# Sequential variants of a 64-residue minibinder against a YceI-like domain protein

The target is a lipid/polyisoprenoid-binding YceI-like domain-containing protein from Flavobacteriales.

Target sequence: MKKILSITLLSFMLTLTGAFAQNAETKVIKDSSINWTATKVTGKHSGNINLQEGHLIMDGAELVGGSITIDMTSIIVLDLKGDSKASLEGHLKSDDFFGVANHPTANLVISSAKRNGGLYTVTGTITIKGVSEPITFDLGIKEQIATASLTINRTLFGIRYGSGSFFDNLGDKAISDDFEINAKLVM

Starting binder sequence: QLMSPEKLKEFYRQSAGTLRRQGASEEALERMERLYQEALRSPEEQQEKIREMLELLDQVPDWF

The two are predicted to dock like this:
């Protein structure tokens, strides 16, 4: 009786170990550069935001998943100085914009990726200001570096300050509903 | 086009909040509220009152 039980348990443990070893590898992101750009008819502002943590999941050579967490408290404005810089940074963190006090992180969860030429077409869920939306974007991976450019419509997340699609009669004072994000992630 | 009363109220709340964060005078805050009430009561004047509200916002260094 004891010899039969020991053989069965060993076989079960070997099968589980083999299954995990074949398919998935987690690639932790060790460094990042994430630039944002916001526009209005009369100008633009740009800056940086920091990754809090993230990883991609690779099945052999293929991207199959990942998770990216952004530190929303790290928003900085780079094209302004002094009081104007501090003012815009405070505004972006306020409840009228990203509401960073209540929503200190934003998240992207990658659900699938398909190779399309030299890039991946990535599908996932992005969460900003507590609102989750589907997103599709292209991601390049070369030599442990992942790069992407994203367009995000802020109004989908309830961020309507100065939005011409929500407020009428703003004229050239309207702020674009879309941000541009350019990300470089080092694995 | 006209903002609905609900949208105009939200625009006013955001605009007054911006002025307060930027340390605007009590006179500026009172003028912003007066412009809002006038826009709410007089739809034919709404576009002009919104323009005046935006001009008042331009007097503070908040570029957004």
């Amino acid at each position: 009786m004891k010899k039969i039980l020991s053989i069965t348990l060993l076989s079960f443990m070997l099968t589980l170990t083999g299954a995990f070893a074949q398919n998935a590898e987690t690639k932790v992101i060790k460094d990042s550069s994430i630039n944002w750009t916001a526009t209005k008819v009369t100008g633009k502002h740009s800056g940086n935001i920091n990754l809090q943590e993230g990883h991609l999941i690779m099945d052999g050579a293929e991207l199959v998943g990942g998770s990216i967490t952004i530190d929303m408290t790290s928003i900085i404005v780079l094209d302004l100085k002094g009081d104007s810089k501090a003012s815009l940074e405070g505004h972006l963190k306020s409840d009228d914009f990203f509401g960073v006090a209540n929503h200190p992180t934003a998240n992207l969860v990658i659900s699938s990726a398909k190779r399309n030429g030299g890039l991946y077409t990535v599908t996932g869920t992005i969460t900003i200001k507590g609102v989750s939306e589907p997103i599709t974007f292209d991601l390049g991976i070369k030599e442990q570096i992942a790069t992407a450019s994203l367009t995000i419509n802020r109004t989908l997340f309830g961020i309507r300050y100065g939005s011409g699609s929500f407020f009428d009669n703003l004229g050239d004072k309207a702020i674009s509903d879309d941000f541009e994000i350019n990300a470089k992630l080092v694995m | 086009q006209l903002m609905s009363p609900e949208k105009l109220k939200e625009f006013y709340r955001q605009s007054a909040g911006t002025l307060r964060r930027q340390g605007a005078s009590e006179e500026a805050l009172e003028r912003m509220e007066r412009l809002y009430q006038e826009a709410l009561r007089s739809p034919e004047e709404q576009q002009e009152k919104i323009r005046e509200m935006l001009e008042l916002l331009d007097q503070v260094p908040d570029w957004f």

The structures described here are computed models, and whether each edit strengthened, weakened or preserved binding was likewise judged by computation, not by measurement.

## 1. E10S

Introducing E10S into the starting binder decreased its predicted affinity for the target. Position 10 lies in the binder's first helix, where E10 rested against F167, a loop residue of the target. The shorter S10 could not be placed with confidence, and no dependable contact with F167 remained. A likely reason is reach: serine has much less side chain than glutamate with which to cover a large aromatic ring. The starting design was retained, with E10 in place.

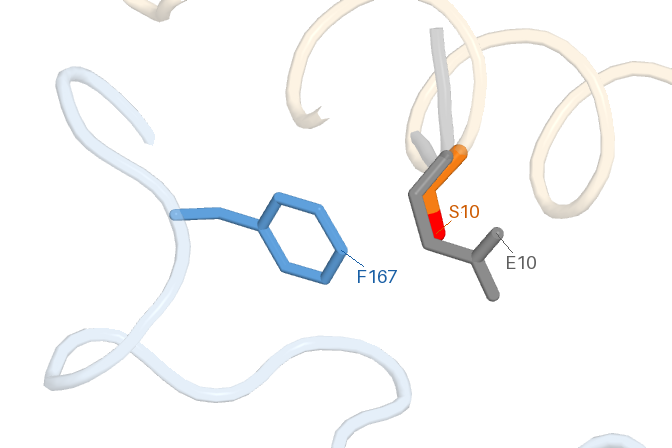
Close-up of E10S near target residue F167, with the old side chain in gray, the new one in orange and the target in blue. In every panel, a dashed line is a polar contact in that particular model; the description keeps to bonds found in a majority of the models.

## 2. F11Q + I50M

The F11Q + I50M variant was built from the best design so far, still the starting binder. Toward the target, it was predicted to be the weaker binder. F11, in the first helix, packed against F167 and L170 of the target, whereas Q11 had no reliable position. I50, in the third helix, made only marginal contact with D168 and N169, and M50 was not reliably placed either. The loss probably owes something to replacing a hydrophobic aromatic ring with a polar amide beside F167 and L170. Because the edits were tested together, however, their separate effects are unknown. Neither was kept.

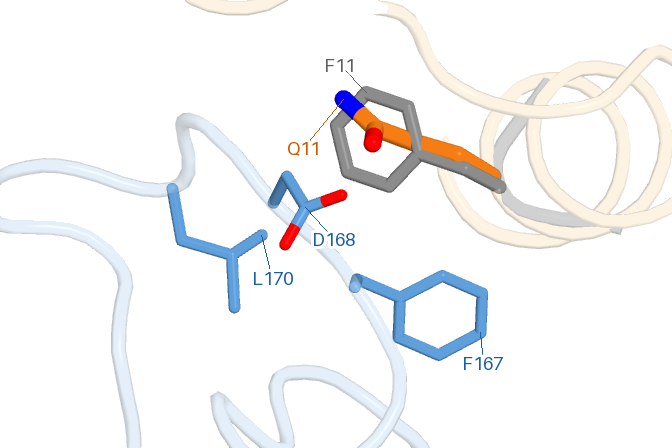
Close-up of F11Q near target residues F167, D168 and L170.

## 3. R21E + L54F

For variant R21E + L54F, the predicted affinity showed a loss. In the best design so far, R21 of the first helix hydrogen-bonded to target H91, packed against S94 and formed a salt bridge with D96. L54 of the third helix packed on L170 and K173. Neither E21 nor F54 settled into a trustworthy position. At position 21 the edit reversed the charge, placing a negative side chain in the neighborhood of the negative D96, which plausibly contributed to the drop. The pair does not show how much of it came from L54F. Both original residues were retained.

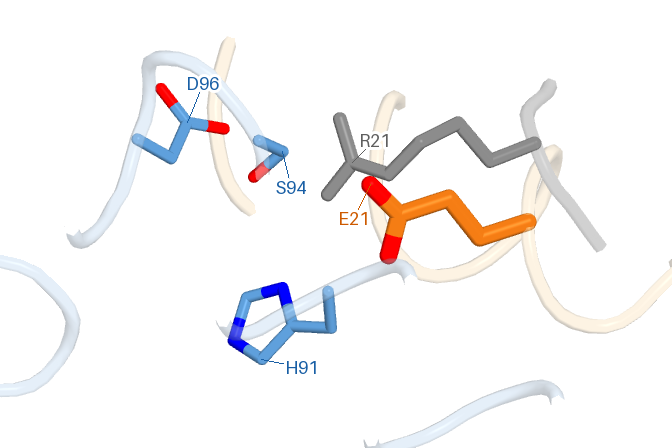
Close-up of R21E near target residues H91, S94 and D96.

## 4. Q47R

Introducing Q47R into the binder increased its predicted affinity for the target. Position 47 is in the third helix, facing the target's loop residue N169. Q47 already packed against N169; R47 kept that packing and added a hydrogen bond to the same residue. Arginine's longer side chain, rich in hydrogen-bonding groups, suits a polar partner such as asparagine, which may explain the gain. As a single edit, the improvement belongs to Q47R alone. R47 was carried forward into the new best design.

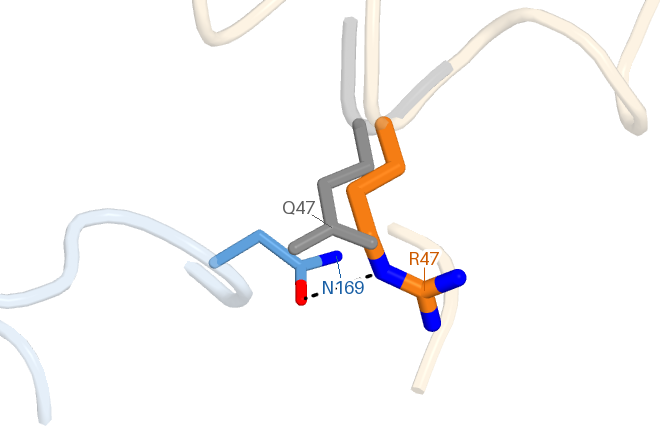
Close-up of Q47R near target residue N169.

## 5. Q22R + L54Y

The Q22R + L54Y variant was built from the best design so far, which now contained R47. Toward the target, it was predicted to be much the weaker binder. Q22, in the first helix, had hydrogen-bonded to target S87, and L54 had packed on L170 and K173. Neither R22 nor Y54 was modelled in a dependable position, so both sets of contacts were lost. Tyrosine is bulkier than leucine and carries a polar hydroxyl, so it may fit poorly in leucine's place. This pair alone cannot divide the loss between the two positions. Neither edit was kept.

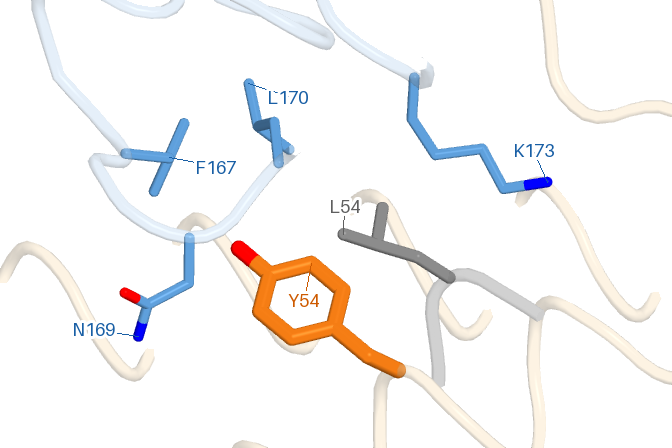
Close-up of L54Y near target residues F167, N169, L170 and K173.

## 6. M3L + K7M

For variant M3L + K7M, the predicted affinity showed a large loss. In the best design so far, M3, in the loop before the first helix, packed on F167 and D168; L3 kept only F167. K7, in the first helix, hydrogen-bonded to the backbone of F166 and packed against that residue. M7 packed on both F166 and F167 but could not supply the hydrogen bond. Elsewhere, L2 gained packing on N169, R21 gained packing on H91, and D62 formed a salt bridge with K40, while Q1's backbone hydrogen bond to N169 and Q22's hydrogen bond to S87 disappeared. Losing lysine's polar contact may have mattered more than the added hydrophobic packing, although the two edits were not separated. M3 and K7 stayed.

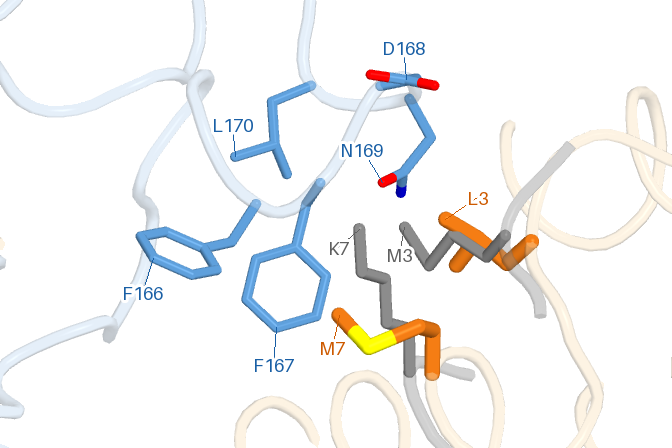
Close-up of M3L and K7M near target residues F166, F167, D168, N169 and L170.

## 7. L54Y

Introducing L54Y into the binder on its own greatly decreased its predicted affinity for the target. L54 packed against L170 and K173, whereas Y54 again had no reliable placement. This single edit shows that tyrosine at position 54 is enough to cause a large predicted loss, without any change at position 22. The likeliest explanation is that the larger, more polar side chain does not fill leucine's place beside L170 and the K173 side chain. L54 was retained.

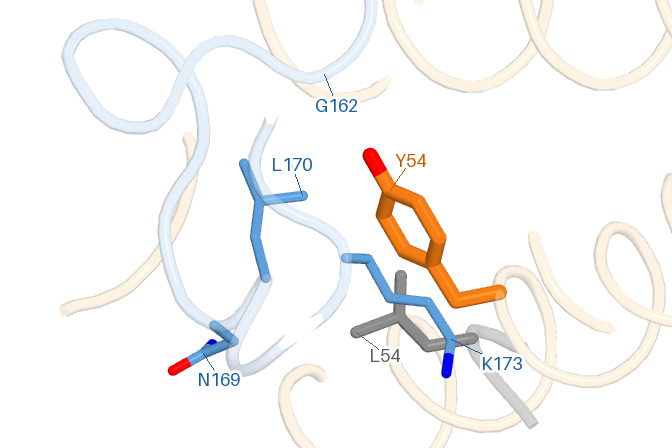
Close-up of L54Y near target residues G162, N169, L170 and K173.

## 8. L2W

The L2W variant was built from the best design so far. Toward the target, it was predicted to be the weaker binder. L2, in the N-terminal loop, lay only at the edge of D168. W2 touched D168 and N169, but just as lightly. Other contacts shifted: D62 formed a salt bridge with K40, W63 packed on L88, and E10 no longer sat close to the like-charged D96. These changes look favorable on paper and do not explain the loss. One possibility is that a large hydrophobic ring gains little beside two polar residues. L2 was retained.

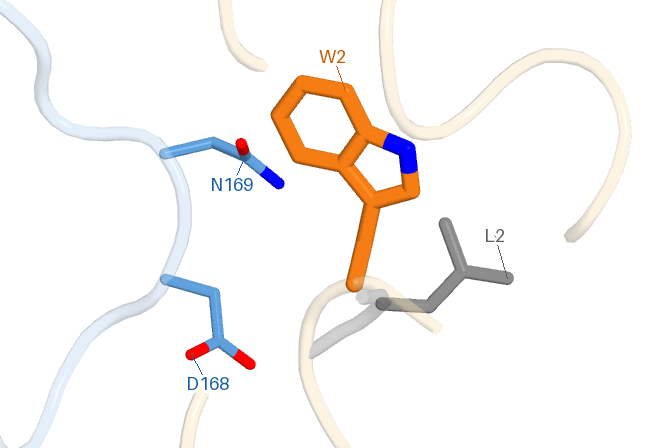
Close-up of L2W near target residues D168 and N169.

## 9. K7G + Q22R

For variant K7G + Q22R, the predicted affinity showed a large loss. K7 had hydrogen-bonded to the backbone of F166 and packed on it, and Q22 had hydrogen-bonded to S87. G7 has no side chain with which to replace the lysine contacts, and R22 once more lacked a dependable position. The loss of K7's side chain is a plausible contributor, but the effect of Q22R cannot be separated from it. Both edits were dropped.

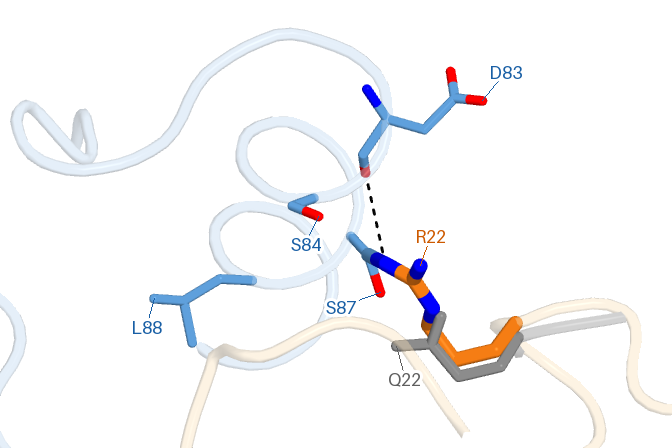
Close-up of Q22R near target residues D83, S84, S87 and L88.

## 10. L2N + W63M

Introducing L2N + W63M into the binder increased its predicted affinity for the target. N2 touched D168 and N169 only lightly, much as other residues had at this position. W63, near the C-terminus, had packed on Y161 and formed a backbone hydrogen bond to K40; M63 instead packed on S87 and H91. Methionine's slimmer, flexible side chain may have adapted better to this surface, while asparagine is a polar match for D168 and N169. The two edits were not tested apart, so neither can claim the gain. Both were carried forward, alongside R47.

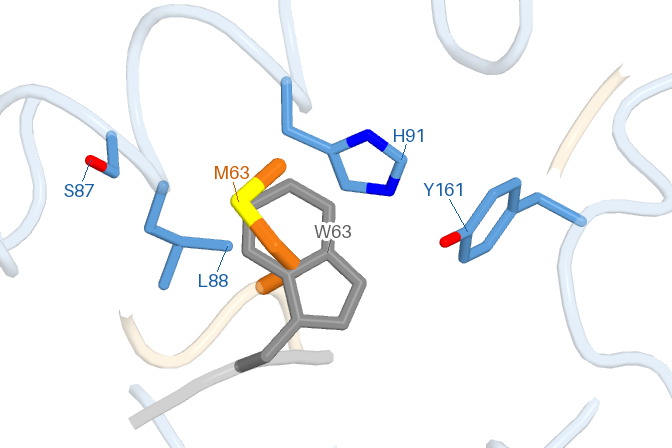
Close-up of W63M near target residues S87, L88, H91 and Y161.

## 11. R47Q

The R47Q variant was built from the best design so far and restored the original residue at position 47. Toward the target, it was predicted to be the weaker binder. R47 had both packed on and hydrogen-bonded to N169; Q47 kept the packing alone. The result mirrors the earlier Q47R gain and supports the same inference, that arginine's additional polar contact with N169 is useful. It also shows that the preference persisted with N2 and M63 present. R47 was retained.

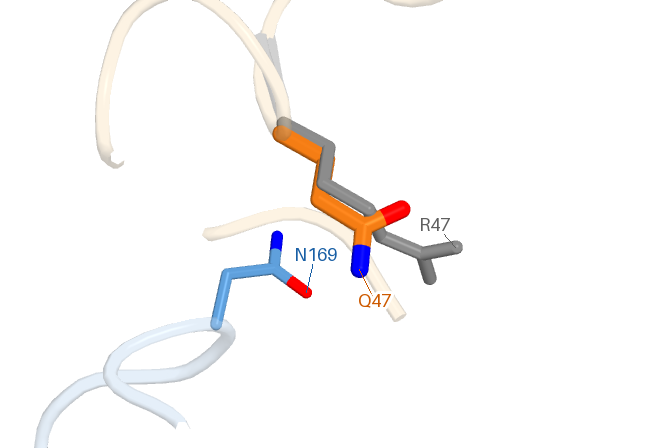
Close-up of R47Q near target residue N169.

## 12. K7M + T18I

For variant K7M + T18I, the predicted affinity showed a large loss. M7 exchanged lysine's hydrogen bond to the F166 backbone for packing on F166 and F167. T18, also in the first helix, had hydrogen-bonded to Y161; I18 packed on Y161 and H91 instead. New contacts appeared at the N-terminal end, with Q1 packing on D168 and N2 hydrogen-bonding to N169, while Q46 also hydrogen-bonded to N169. Q14 lost its packing on F167. Both edits removed a polar side chain that had been hydrogen-bonded, which may account for the decline, though their shares are unknown. K7 and T18 stayed.

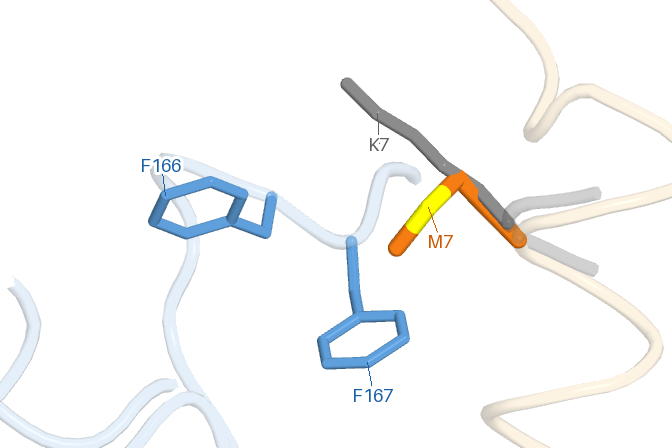
Close-up of K7M near target residues F166 and F167.

## 13. E10D + F11D

Introducing E10D + F11D into the binder greatly decreased its predicted affinity for the target. E10 had packed on F167, and F11 on F167 and L170. Neither aspartate was placed with confidence. D11 substitutes a small charged group for a hydrophobic ring, a poor match for F167 and L170 and a probable source of much of the loss. The contribution of E10D remains unresolved. Both original residues were retained.

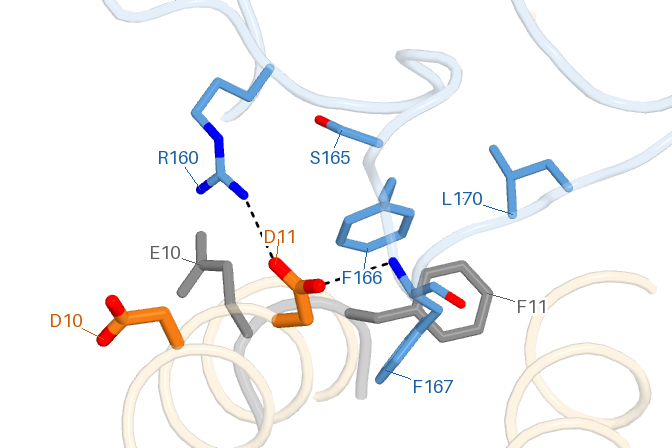
Close-up of E10D and F11D near target residues R160, S165, F166, F167 and L170.

## 14. K7D + Q14M

The K7D + Q14M variant was built from the best design so far. Toward the target, it was predicted to be much the weaker binder. D7 packed on F167 but lost lysine's hydrogen bond to the F166 backbone and its packing on F166. M14, in the first helix, kept the contacts of Q14 with D96, Y161 and F167. D62 also gained a salt bridge with K40, which did not prevent the decline. With the contacts at position 14 preserved, the visible losses lie at position 7, but this does not prove that Q14M was harmless. Neither edit was kept.

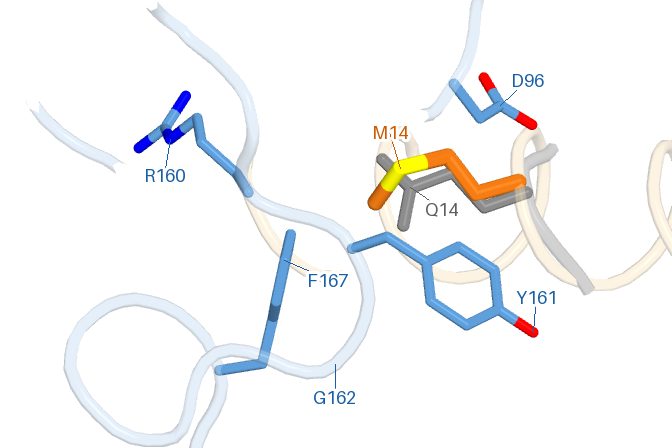
Close-up of Q14M near target residues D96, R160, Y161, G162 and F167.

## 15. Q22G + D62G

For variant Q22G + D62G, the predicted affinity showed a gain. Q22 had packed on and hydrogen-bonded to S87, while G22 made no steady contact. D62, in the C-terminal loop, had hydrogen-bonded to H45; G62 instead formed a backbone hydrogen bond to S84. Next to it, P61 gained a backbone hydrogen bond to S87, and F64 gained packing on K40 but lost L92. Glycine's small size may have let this loop lie closer to the target. The pair does not reveal what Q22G contributed. Both glycines were carried forward.

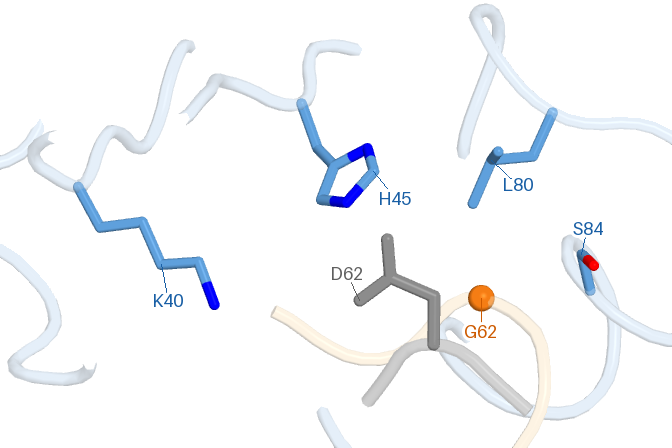
Close-up of D62G near target residues K40, H45, L80 and S84.

## 16. G62D

Introducing G62D into the binder decreased its predicted affinity for the target. This restored the aspartate while leaving G22 in place. D62 formed a salt bridge with K40 and a hydrogen bond to H45, R21 hydrogen-bonded to H91, and P61 and M63 packed on S87. In exchange, the backbone hydrogen bonds from G62 to S84 and from P61 to S87 were lost, as was F64's packing on K40. The backbone contacts may therefore be worth more than the charged one, though the contact list alone does not settle it. The reversal does show that, with G22 present, glycine was favored at position 62. G62 was retained.

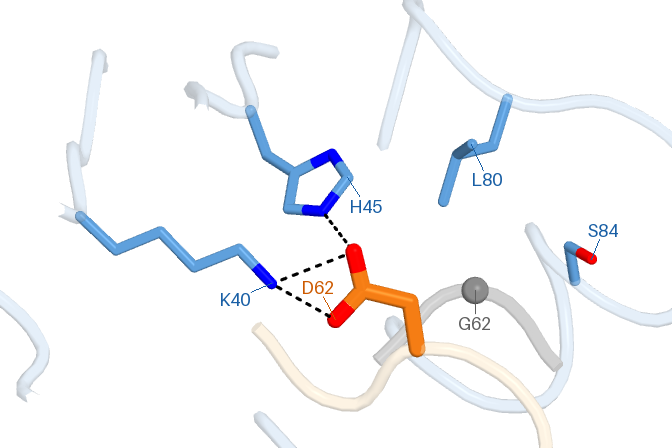
Close-up of G62D near target residues K40, H45, L80 and S84.

## Final design

The best design overall was the Q22G + D62G variant, which carries L2N, Q22G, Q47R, D62G and W63M relative to the starting binder. It was predicted to bind much more strongly than the start.

Final binder sequence: QNMSPEKLKEFYRQSAGTLRRGGASEEALERMERLYQEALRSPEEQREKIREMLELLDQVPGMF

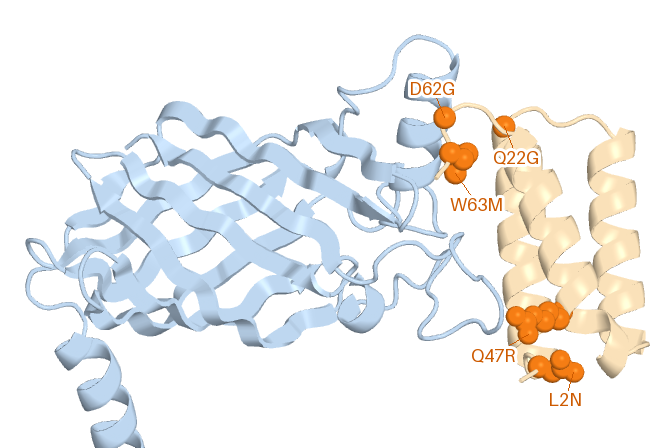
The whole final complex, with the target in pale blue, the binder in pale orange and the side chains that differ from the start as orange spheres.

## What this target wants from a binder

The predictions favor a first helix that combines hydrophobic and polar contacts. F11 should remain a hydrophobic aromatic against F167 and L170; both polar replacements accompanied losses. K7 is best kept as lysine, reaching the F166 backbone: methionine, glycine and aspartate all appeared in much weaker variants, though always with a second edit. E10 is favored over serine beside F167. A positive R21 suits D96, although its reversal was tested only alongside L54F.

On the third helix, L54 should stay leucine near L170 and K173. Tyrosine was strongly disfavored by itself, and phenylalanine fared poorly in a pair. At position 47, a long side chain able to hydrogen-bond with N169 is preferred, and arginine surpassed glutamine in both directions of the exchange.

In the C-terminal loop, glycine at position 62 is favored, with backbone contacts to S84 and S87 nearby; a salt bridge to K40 was no guarantee of stronger predicted binding. M63 and N2 are supported only as a pair, and tryptophan at position 2 is best avoided. Arginine at position 22 appeared only in much weaker pairs, while glycine there was tolerated within an improved one.